Student: The target is the secretion system C-terminal sorting domain-containing protein from Cesiribacter andamanensis.

Target sequence: MSVFPNPADGELNIEIDETTLKVKDGLLAGFEIHLYNNSNELVYSKKEVRNKLTIPVKQLPNGIYHLHFLHPTGSQVRHVIIQH

Starting antibody Fv: VH: QVQLVQSGAEVKKPGASVKVSCKASGYTFDDYIISWVRQAPGQGIEWMGWIDPEEGFRNYAQKVQGRVTMTTDRSTSTAYMDLRSLRSDDTAVYYCARQLRFSFSSEYYDSFFDVWGQGTTVTVSS VL: DVVMTQSPLSLPVTLGQPASISCRSSQSLLDVDGDNLLNWFQQRPGQSPRRLIYKASNRASGVPDRFSGSGSGTDFTLKISRVEAEDVGFYYCMQNFDRNYTFGGGTKVEIK

Predicted structure:
Amino acid sequence: MSVFPNPADGELNIEIDETTLKVKDGLLAGFEIHLYNNSNELVYSKKEVRNKLTIPVKQLPNGIYHLHFLHPTGSQVRHVIIQH
Amino acid sequence: QVQLVQSGAEVKKPGASVKVSCKASGYTFDDYIISWVRQAPGQGIEWMGWIDPEEGFRNYAQKVQGRVTMTTDRSTSTAYMDLRSLRSDDTAVYYCARQLRFSFSSEYYDSFFDVWGQGTTVTVSS
Amino acid sequence: DVVMTQSPLSLPVTLGQPASISCRSSQSLLDVDGDNLLNWFQQRPGQSPRRLIYKASNRASGVPDRFSGSGSGTDFTLKISRVEAEDVGFYYCMQNFDRNYTFGGGTKVEIK
């Protein structure tokens, strides 16, 4: 999973390898993105099936955030800096 | 027996705080998120937020953001909801309810609010 | 926020007759997996709410088969095929599609 730019200002882009999104029989499964602030409060969530997603972050305060990718094949975490 | 048991009724003045407890039994506390909702007299139901006891993640309703803190004590299997700067329109019955922690299975939505506490009446009056 | 609108607000019914409650959301509740993230709850007088329906049409464990849910996207219906005396109380729809969960205003079911 690629997350950019980091630091982010207006938007955060997420790109996932399509092979990561395929389940055992080659079907694409949905995944969920959760964005938490440094106090572990959820500030954004979205369920998606496409390998690319854009998160609007312009209204989020500056700081360190935890981006969680949640999928049947496993989860990934990225630390993201939001700086305006 | 899966059970959520809440603390007793509270009477508060405007500007005070209230902390309601929700003790879980009969299941693995760390496997479930605890949500809090409230119901003003003669009114509908309003969701206030949830807390994940395993990771400490929180999700608060926008209407109470900044006035609420949700916590857990995993050693006693107890969730807490602390509401500050109380107003008369915070008078309500407060409920806890459980939901499965987010997982990779479709069962996350299948167990949503399957067990509720008995409710805690909070009265805010001068 | 997702606004949930229920109708009617009050539903007087005759015992043994069908009842129907409508719920409309301000946006689609259909997720990418094809599930409608809409729930129905019953609250009998003096009791905590009880879940009846999840994912728009699935009955929760222990719920009688006279209760059924239907609908997709923005329009949803709870039906009671034959109302019994124990069905008196309030009924609420609720969406868990958005991270800020919201309930409908409720429908009071009473025997006329």
């Amino acid at each position: 999973m690629s997350v950019f730019p980091n630091p982010a200002d207006g938007e955060l882009n997420i790109e996932i390898d399509e092979t990561t999104l395929k389940v055992k029989d080659g079907l694409l499964a949905g995944f969920e993105i959760h964005l938490y602030n440094n106090s572990n409060e959820l500030v954004y969530s979205k369920k998606e099936v496409r390998n690319k997603l854009t998160i609007p972050v312009k209204q989020l305060p500056n700081g360190i955030y935890h981006l969680h990718f949640l999928h049947p094949t496993g989860s990934q975490v990225r630390h993201v800096i939001i700086q305006h | 027996q899966v059970q959520l048991v809440q603390s007793g009724a509270e009477v508060k003045k405007p500007g005070a705080s209230v902390k309601v407890s929700c003790k879980a039994s009969g299941y693995t506390f760390d496997d479930y998120i605890i949500s809090w909702v409230r119901q003003a007299p003669g009114q509908g139901i309003e969701w206030m937020g949830w807390i994940d006891p395993e990771e400490g993640f929180r999700n608060y309703a926008q209407k109470v953001q900044g006035r609420v803190t949700m916590t857990t004590d995993r050693s006693t299997s107890t969730a807490y909801m602390d509401l500050r700067s109380l107003r008369s329109d915070d008078t309500a019955v407060y409920y806890c309810a459980r939901q499965l922690r987010f997982s990779f299975s479709s069962e996350y939505y299948d167990s949503f609010f399957d067990v509720w506490g008995q409710g805690t009446t909070v009265t805010v009056s001068s | 926020d997702v606004v949930m609108t229920q109708s009617p607000l009050s539903l007087p019914v005759t015992l043994g007759q069908p009842a129907s409650i409508s719920c409309r959301s301000s946006q689609s509740l259909l997720d990418v997996d094809g599930d409608n993230l809409l729930n129905w709850f019953q609250q009998r007088p003096g009791q905590s709410p009880r879940r009846l329906i999840y994912k728009a049409s699935n009955r929760a464990s222990g719920v009688p088969d006279r209760f059924s849910g239907s609908g997709s996207g923005t329009d949803f219906t709870l039906k009671i095929s034959r109302v019994e005396a124990e069905d008196v109380g309030f009924y609420y729809c609720m969406q868990n599609f958005d991270r800020n969960y919201t309930f409908g205003g409720g429908t009071k079911v009473e025997i006329k």

Tutor: Every structure and binding outcome here is a computed prediction, with nothing measured in the laboratory.

Student: Numbering sequentially along the heavy chain (HC) and light chain (LC), take HC E55P, F57S and N59V with LC D33E. Stronger binder, weaker binder, or no change?

Tutor: A far weaker binder, by prediction. In the starting design, HC Phe57 in CDR-H2 rests against target Tyr36, Asn40 and His68, while HC Glu55 grazes target Asn40. HC Asn59 meets target Leu42, and LC Asp33 forms a salt bridge with target Lys47. The variant has no reliable placement on the target, and the blame cannot be divided among its mutations.

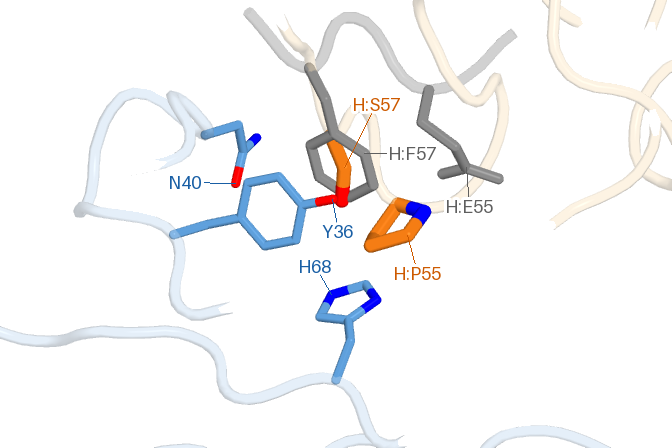
HC F57S and E55P near target Tyr36, Asn40 and His68, with old side chains gray, new ones orange and target residues blue. In every panel, a dashed line is a polar contact in that particular model; the text follows the consensus of the predictions, so the two can differ.

Student: Does HC F57V alone make a weaker binder?

Tutor: Yes, it is predicted to be far weaker, again without a dependable pose. Valine is hydrophobic but short and branched, so it probably cannot replace the broad ring lying against target Tyr36 and His68. The starting design remains the incumbent, our best so far.

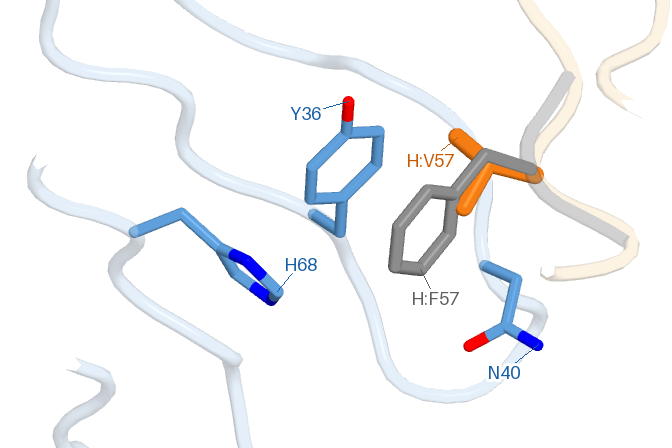
HC F57V, laid onto the earlier pose, beside target Tyr36, Asn40 and His68.

Student: Is HC F104L favourable or unfavourable for binding?

Tutor: Neither; it looks neutral in the predictions, so it is not kept. HC Phe104 in CDR-H3 lies against target Leu70, His71 and Pro72, whereas leucine finds no lasting contact. LC Asp33 gains a hydrogen bond to the backbone of target Gly30, which may compensate.

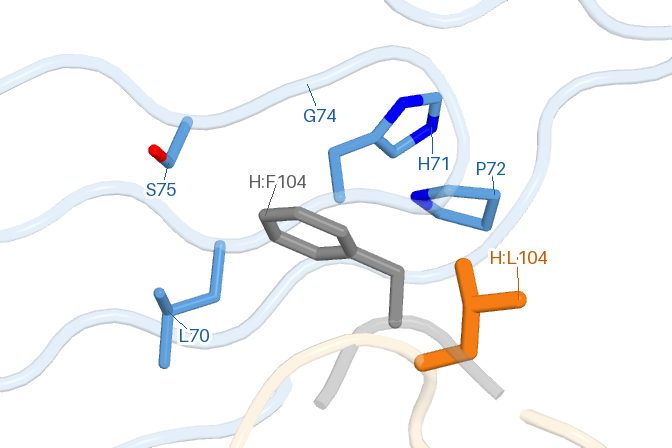
HC F104L beside target Leu70, His71 and Pro72.

Student: Should I expect HC F104H to leave binding intact, or change it?

Tutor: Expect it to stay intact, with the incumbent unchanged. Histidine retains only target Pro72, while HC Arg58 picks up target Glu41 and the LC Asp33 bond to target Gly30 appears again. Phenylalanine seems dispensable here in this pose.

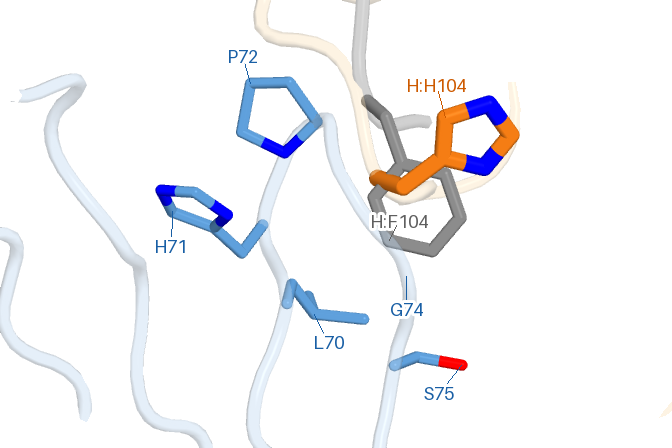
HC F104H beside target Leu70, His71 and Pro72.

Student: Which binds more tightly, the incumbent or a variant with HC N59W and F104E plus LC D33H and R99Q?

Tutor: The incumbent, by a large predicted margin. The variant finds no convincing pose. It alters both HC Asn59 and LC Arg99, which flank target Leu42, the arginine also bonding to its backbone. It removes the acid of LC Asp33 from target Lys47 and puts a charge where HC Phe104 meets target Leu70. Any of these could hurt.

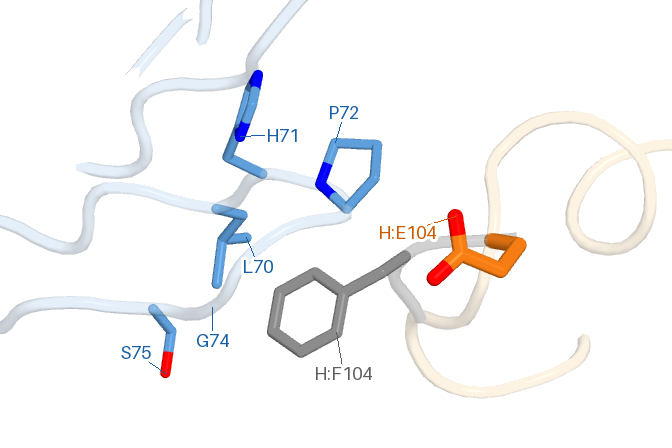
HC F104E, laid onto the earlier pose, near target Leu70, His71 and Pro72.

Student: Where does HC L100P fall: stronger, weaker, or unchanged?

Tutor: Stronger in the predictions, and it becomes the incumbent. Neither leucine nor proline makes steady contact from this CDR-H3 position. Elsewhere, HC Phe57 gains target His66, HC Arg58 gains target Glu41, and LC Arg99 pairs with target Glu32, while HC Tyr60 and LC Val32 lose some packing. Proline restricts the backbone and may set the loop in a useful shape, but that is an inference.

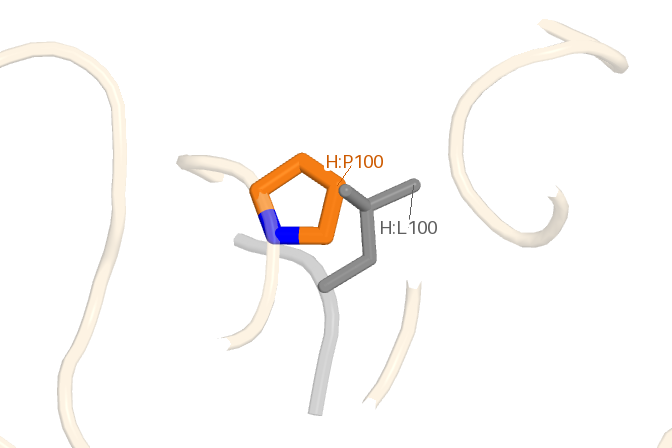
HC L100P, with no target residue near enough to be drawn.

Student: Does HC E55F weaken binding?

Tutor: No, predicted binding is far stronger, and the mutation is carried forward. HC Glu55 offers a backbone hydrogen bond to target Asn40; phenylalanine instead packs against target His68 and Val77. Neighbouring HC Phe57 also reaches target Val77, and HC Tyr60 regains target Glu41. Two rings probably cover this face of the target's strands better than a ring and a carboxylate that prefers water.

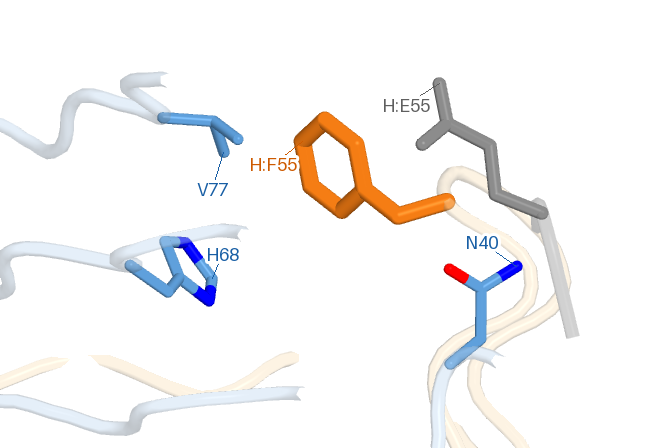
HC E55F with target Asn40, His68 and Val77.

Student: Are HC I33Y, R58K, F102Y and S103D together favourable or unfavourable?

Tutor: Strongly unfavourable, as modelled, so none is kept. HC Lys58 preserves the backbone hydrogen bonds to target Asn40 and Leu42 but loses arginine's packing on target Glu41. HC Tyr102 meets target Glu32 and Lys47, where phenylalanine meets target His34 and Leu70. HC Tyr33 and Asp103 only brush the target, and LC Arg99 loses its salt bridge. CDR-H3 may be sitting less well, though no single cause is isolated.

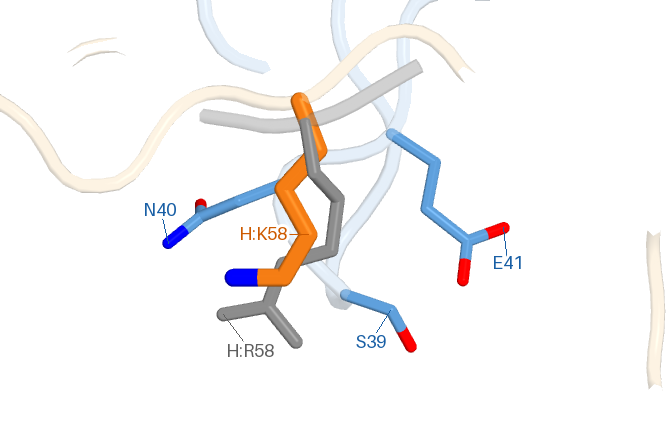
HC R58K beside target Ser39, Asn40 and Glu41.

Student: Should I expect HC I33Y and Y109P with LC D33F and L37E to change binding?

Tutor: Yes, for the better by prediction, and all four enter the incumbent. The pose shifts. In CDR-L1, LC Asp33 has by now no steady contact, but phenylalanine there nestles against target Gly30, Phe31, Lys47 and Val49. HC Pro109 gives up tyrosine's hydrogen bond to target Lys47, while LC Glu37 makes a salt bridge to that lysine, which leucine only grazes. HC Tyr33 lightly touches target His34, Tyr36 and Leu70, and HC Trp50 gains target His34. The added nonpolar contact is a plausible benefit, but the credit belongs to the group.

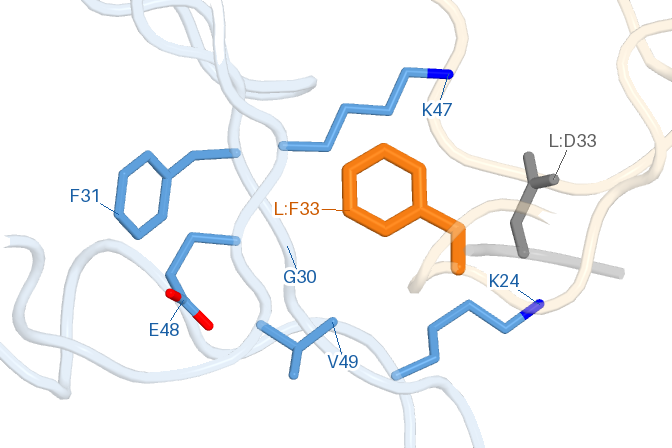
LC D33F among target Gly30, Phe31, Lys47 and Val49.

Student: Compare the incumbent with a variant carrying HC F102L and F104L plus LC F33M and R99F. Which binds more tightly?

Tutor: The incumbent is predicted to. LC Met33 only skims target Gly30 and Val49, losing the ring's close fit. LC Phe99 packs on target Leu42 and Ser45, but arginine's hydrogen bonds to the backbone of target Leu42 and Val43 are gone. Both HC leucines still make contact, so the LC changes are reasonable suspects, though unproven.

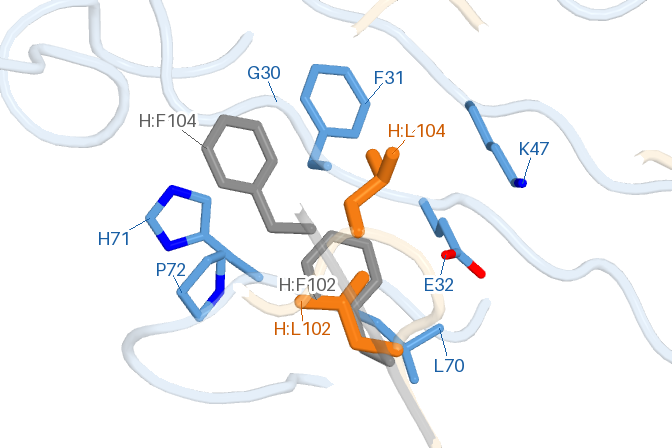
HC F102L and F104L near target Phe31, Glu32, Leu70 and Pro72.

Student: Which bin for HC W50P: stronger, weaker, or no change?

Tutor: Weaker, by prediction. HC Trp50 in CDR-H2 lays its large ring against target His34 and Tyr36, and proline holds neither. Losing that aromatic packing is the likely cost, and proline may also disturb the local backbone.

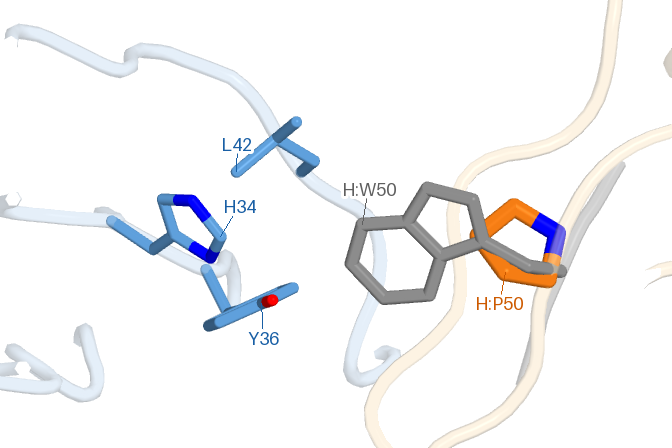
HC W50P beside target His34, Tyr36 and Leu42.

Student: Does HC F102L on its own make a weaker binder?

Tutor: No, computed binding is about the same, and the incumbent stays. Leucine keeps target Leu70, His71 and Pro72 but releases target Phe31 and Glu32, which HC Phe104 takes up. The loop seems able to share out this packing, so this mutation alone does not explain the loss in the combined leucine variant.

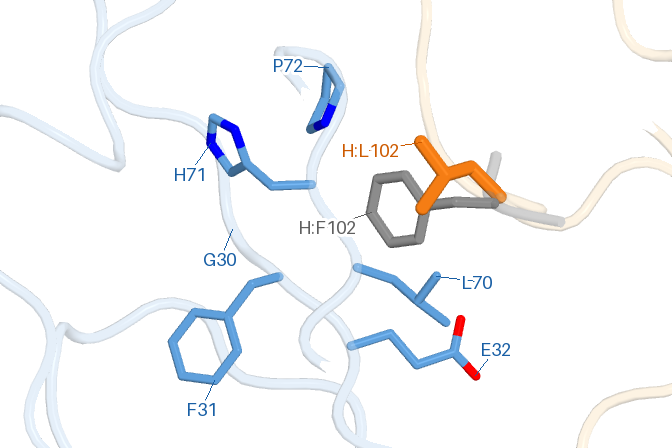
HC F102L near target Phe31, Glu32, Leu70, His71 and Pro72.

Student: Is the larger ring of HC F102W favourable or unfavourable?

Tutor: Neither; it is predicted to be neutral and is not adopted. Tryptophan keeps most of phenylalanine's partners, trading target His71 for Gly30. There appears to be room for extra bulk but no reward for it.

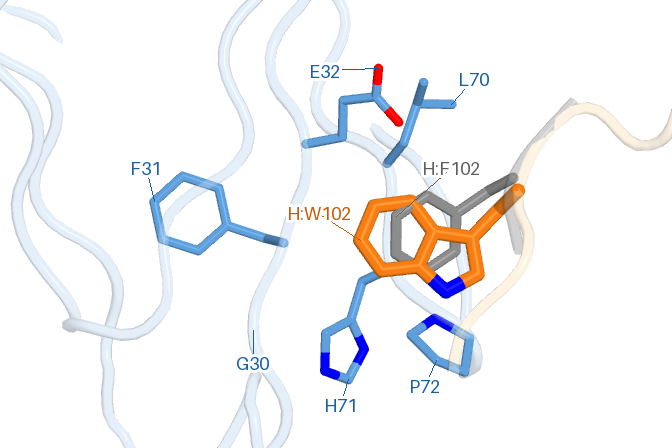
HC F102W near target Gly30, Phe31, Leu70 and Pro72.

Student: Should I expect HC D52W to leave binding intact?

Tutor: No, expect a change for the worse. HC Asp52 in CDR-H2 only brushes target His68, and tryptophan packs against target His68 and Leu70. However, HC Phe57 loses target Val77, and HC Phe102 loses target Phe31 and Glu32. The new ring may displace well-seated neighbours, costing more than it adds.

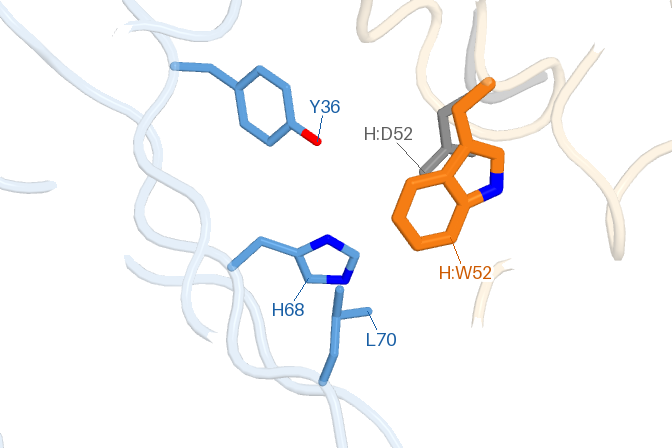
HC D52W beside target Tyr36, His68 and Leu70.

Student: Which binds more tightly, the HC R101N variant or the incumbent?

Tutor: The predictions favour the incumbent. HC Arg101 in CDR-H3 hydrogen-bonds to target His68, while the shorter asparagine makes no stable contact. Next door, HC Phe102 gains target His34 but slips off target Phe31, His71 and Pro72. Arginine's reach may therefore help position the loop.

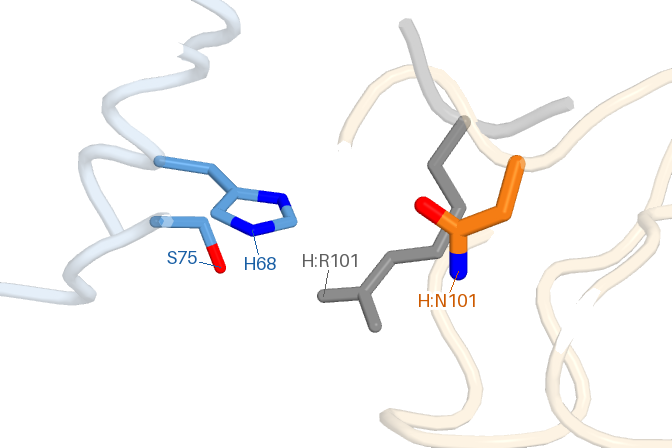
HC R101N with target His68 and Ser75.

Student: Sort HC D52F, N59Y and F102I with LC D31H: stronger, weaker, or no change?

Tutor: Weaker, as modelled, so the incumbent stays. HC Phe52 packs on target His68, HC Tyr59 keeps target Leu42, and HC Ile102 retains the contacts that leucine does. LC His31 still touches target Lys47 but lacks aspartate's salt bridge, and framework residues HC Tyr60 and Gln65 both lose target Glu41. Those losses, or bulk at HC position 52 again, could be responsible.

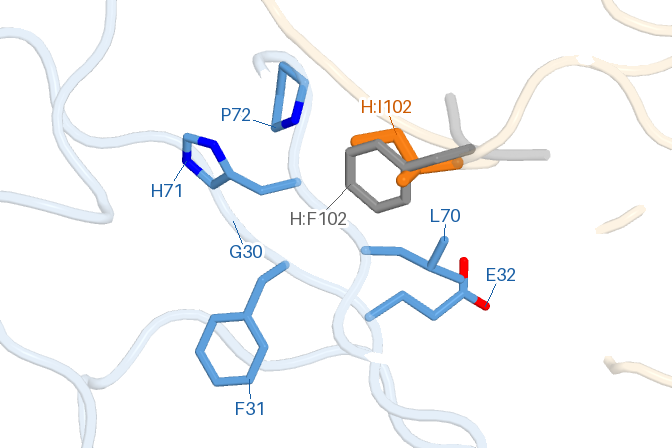
HC F102I near target Phe31, Glu32, Leu70, His71 and Pro72.

Student: Does HC F102Y by itself weaken binding?

Tutor: No, predicted binding is essentially unchanged, and it is not kept. Tyrosine preserves phenylalanine's packing and adds a hydrogen bond to the backbone of target Gly30, while HC Phe104 loses target Ala29. The new bond may merely repay the cost of taking a hydroxyl out of water.

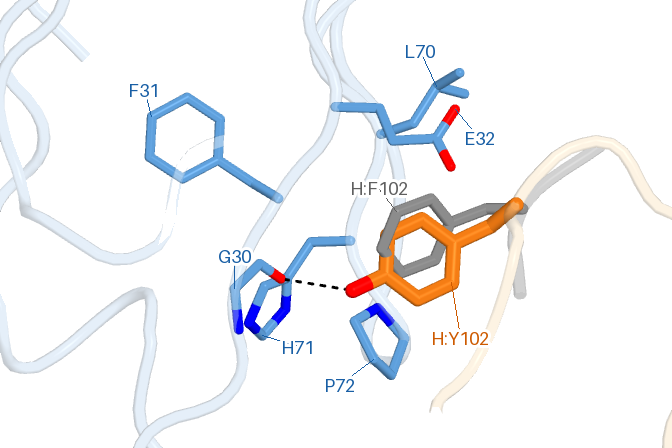
HC F102Y near target Gly30, Phe31, Leu70 and Pro72.

Student: Is LC E37S favourable or unfavourable?

Tutor: Neither; it is computed to be neutral, so glutamate stays. Serine only grazes target Lys47, giving up the salt bridge, and LC Val32 gains target Glu48. That bridge seems dispensable, perhaps because LC Asp31 already pairs with the same lysine.

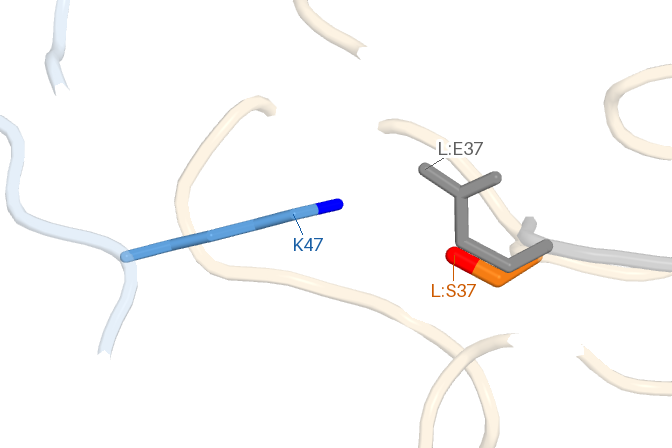
LC E37S beside target Lys47.

Student: Which design is best overall, and what does this target want from a binder?

Tutor: The best carries HC I33Y, E55F, L100P and Y109P with LC D33F and L37E. It is predicted to bind far better than the start, with a confidently modelled interface.

Final sequence: VH: QVQLVQSGAEVKKPGASVKVSCKASGYTFDDYYISWVRQAPGQGIEWMGWIDPEFGFRNYAQKVQGRVTMTTDRSTSTAYMDLRSLRSDDTAVYYCARQPRFSFSSEYPDSFFDVWGQGTTVTVSS VL: DVVMTQSPLSLPVTLGQPASISCRSSQSLLDVFGDNELNWFQQRPGQSPRRLIYKASNRASGVPDRFSGSGSGTDFTLKISRVEAEDVGFYYCMQNFDRNYTFGGGTKVEIK

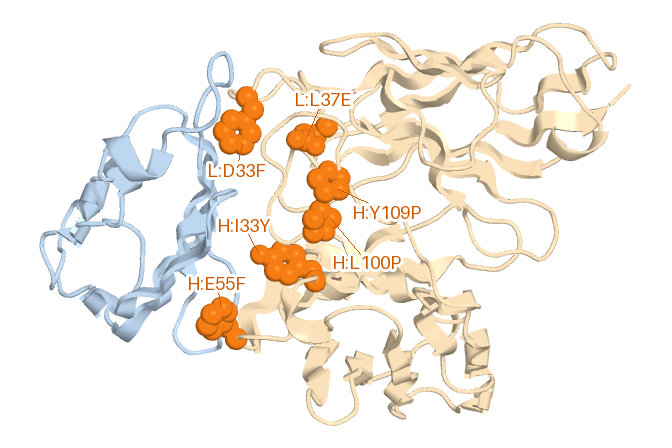
The final complex, with the target pale blue, the binder pale orange and side chains that differ from the start as orange spheres.

Tutor: Above all, the predictions favour aromatic side chains at HC 50, 55 and 57, covering target His34, Tyr36, His66, His68 and Val77. In CDR-H3 they favour proline at HC 100 and a long hydrogen-bonding arginine at HC 101 for target His68. HC 102 accepts leucine or any of the three aromatics tried, against target Leu70 and Pro72, and HC 104 is tolerant in the starting pose.

With less certainty, because the evidence comes from combined mutations, they favour a ring at LC 33 by target Phe31 and Val49, an acid at LC 31 for target Lys47, and arginine at LC 99 for the backbone of target Leu42 and Val43. The backbone pairing of HC Arg58 with target Asn40 and Leu42 also persists from start to finish.

They argue against shrinking HC 57 or 101, placing proline at HC 50, and adding a bulky ring at HC 52. A new contact seems worth having only when the surrounding ones stay well seated.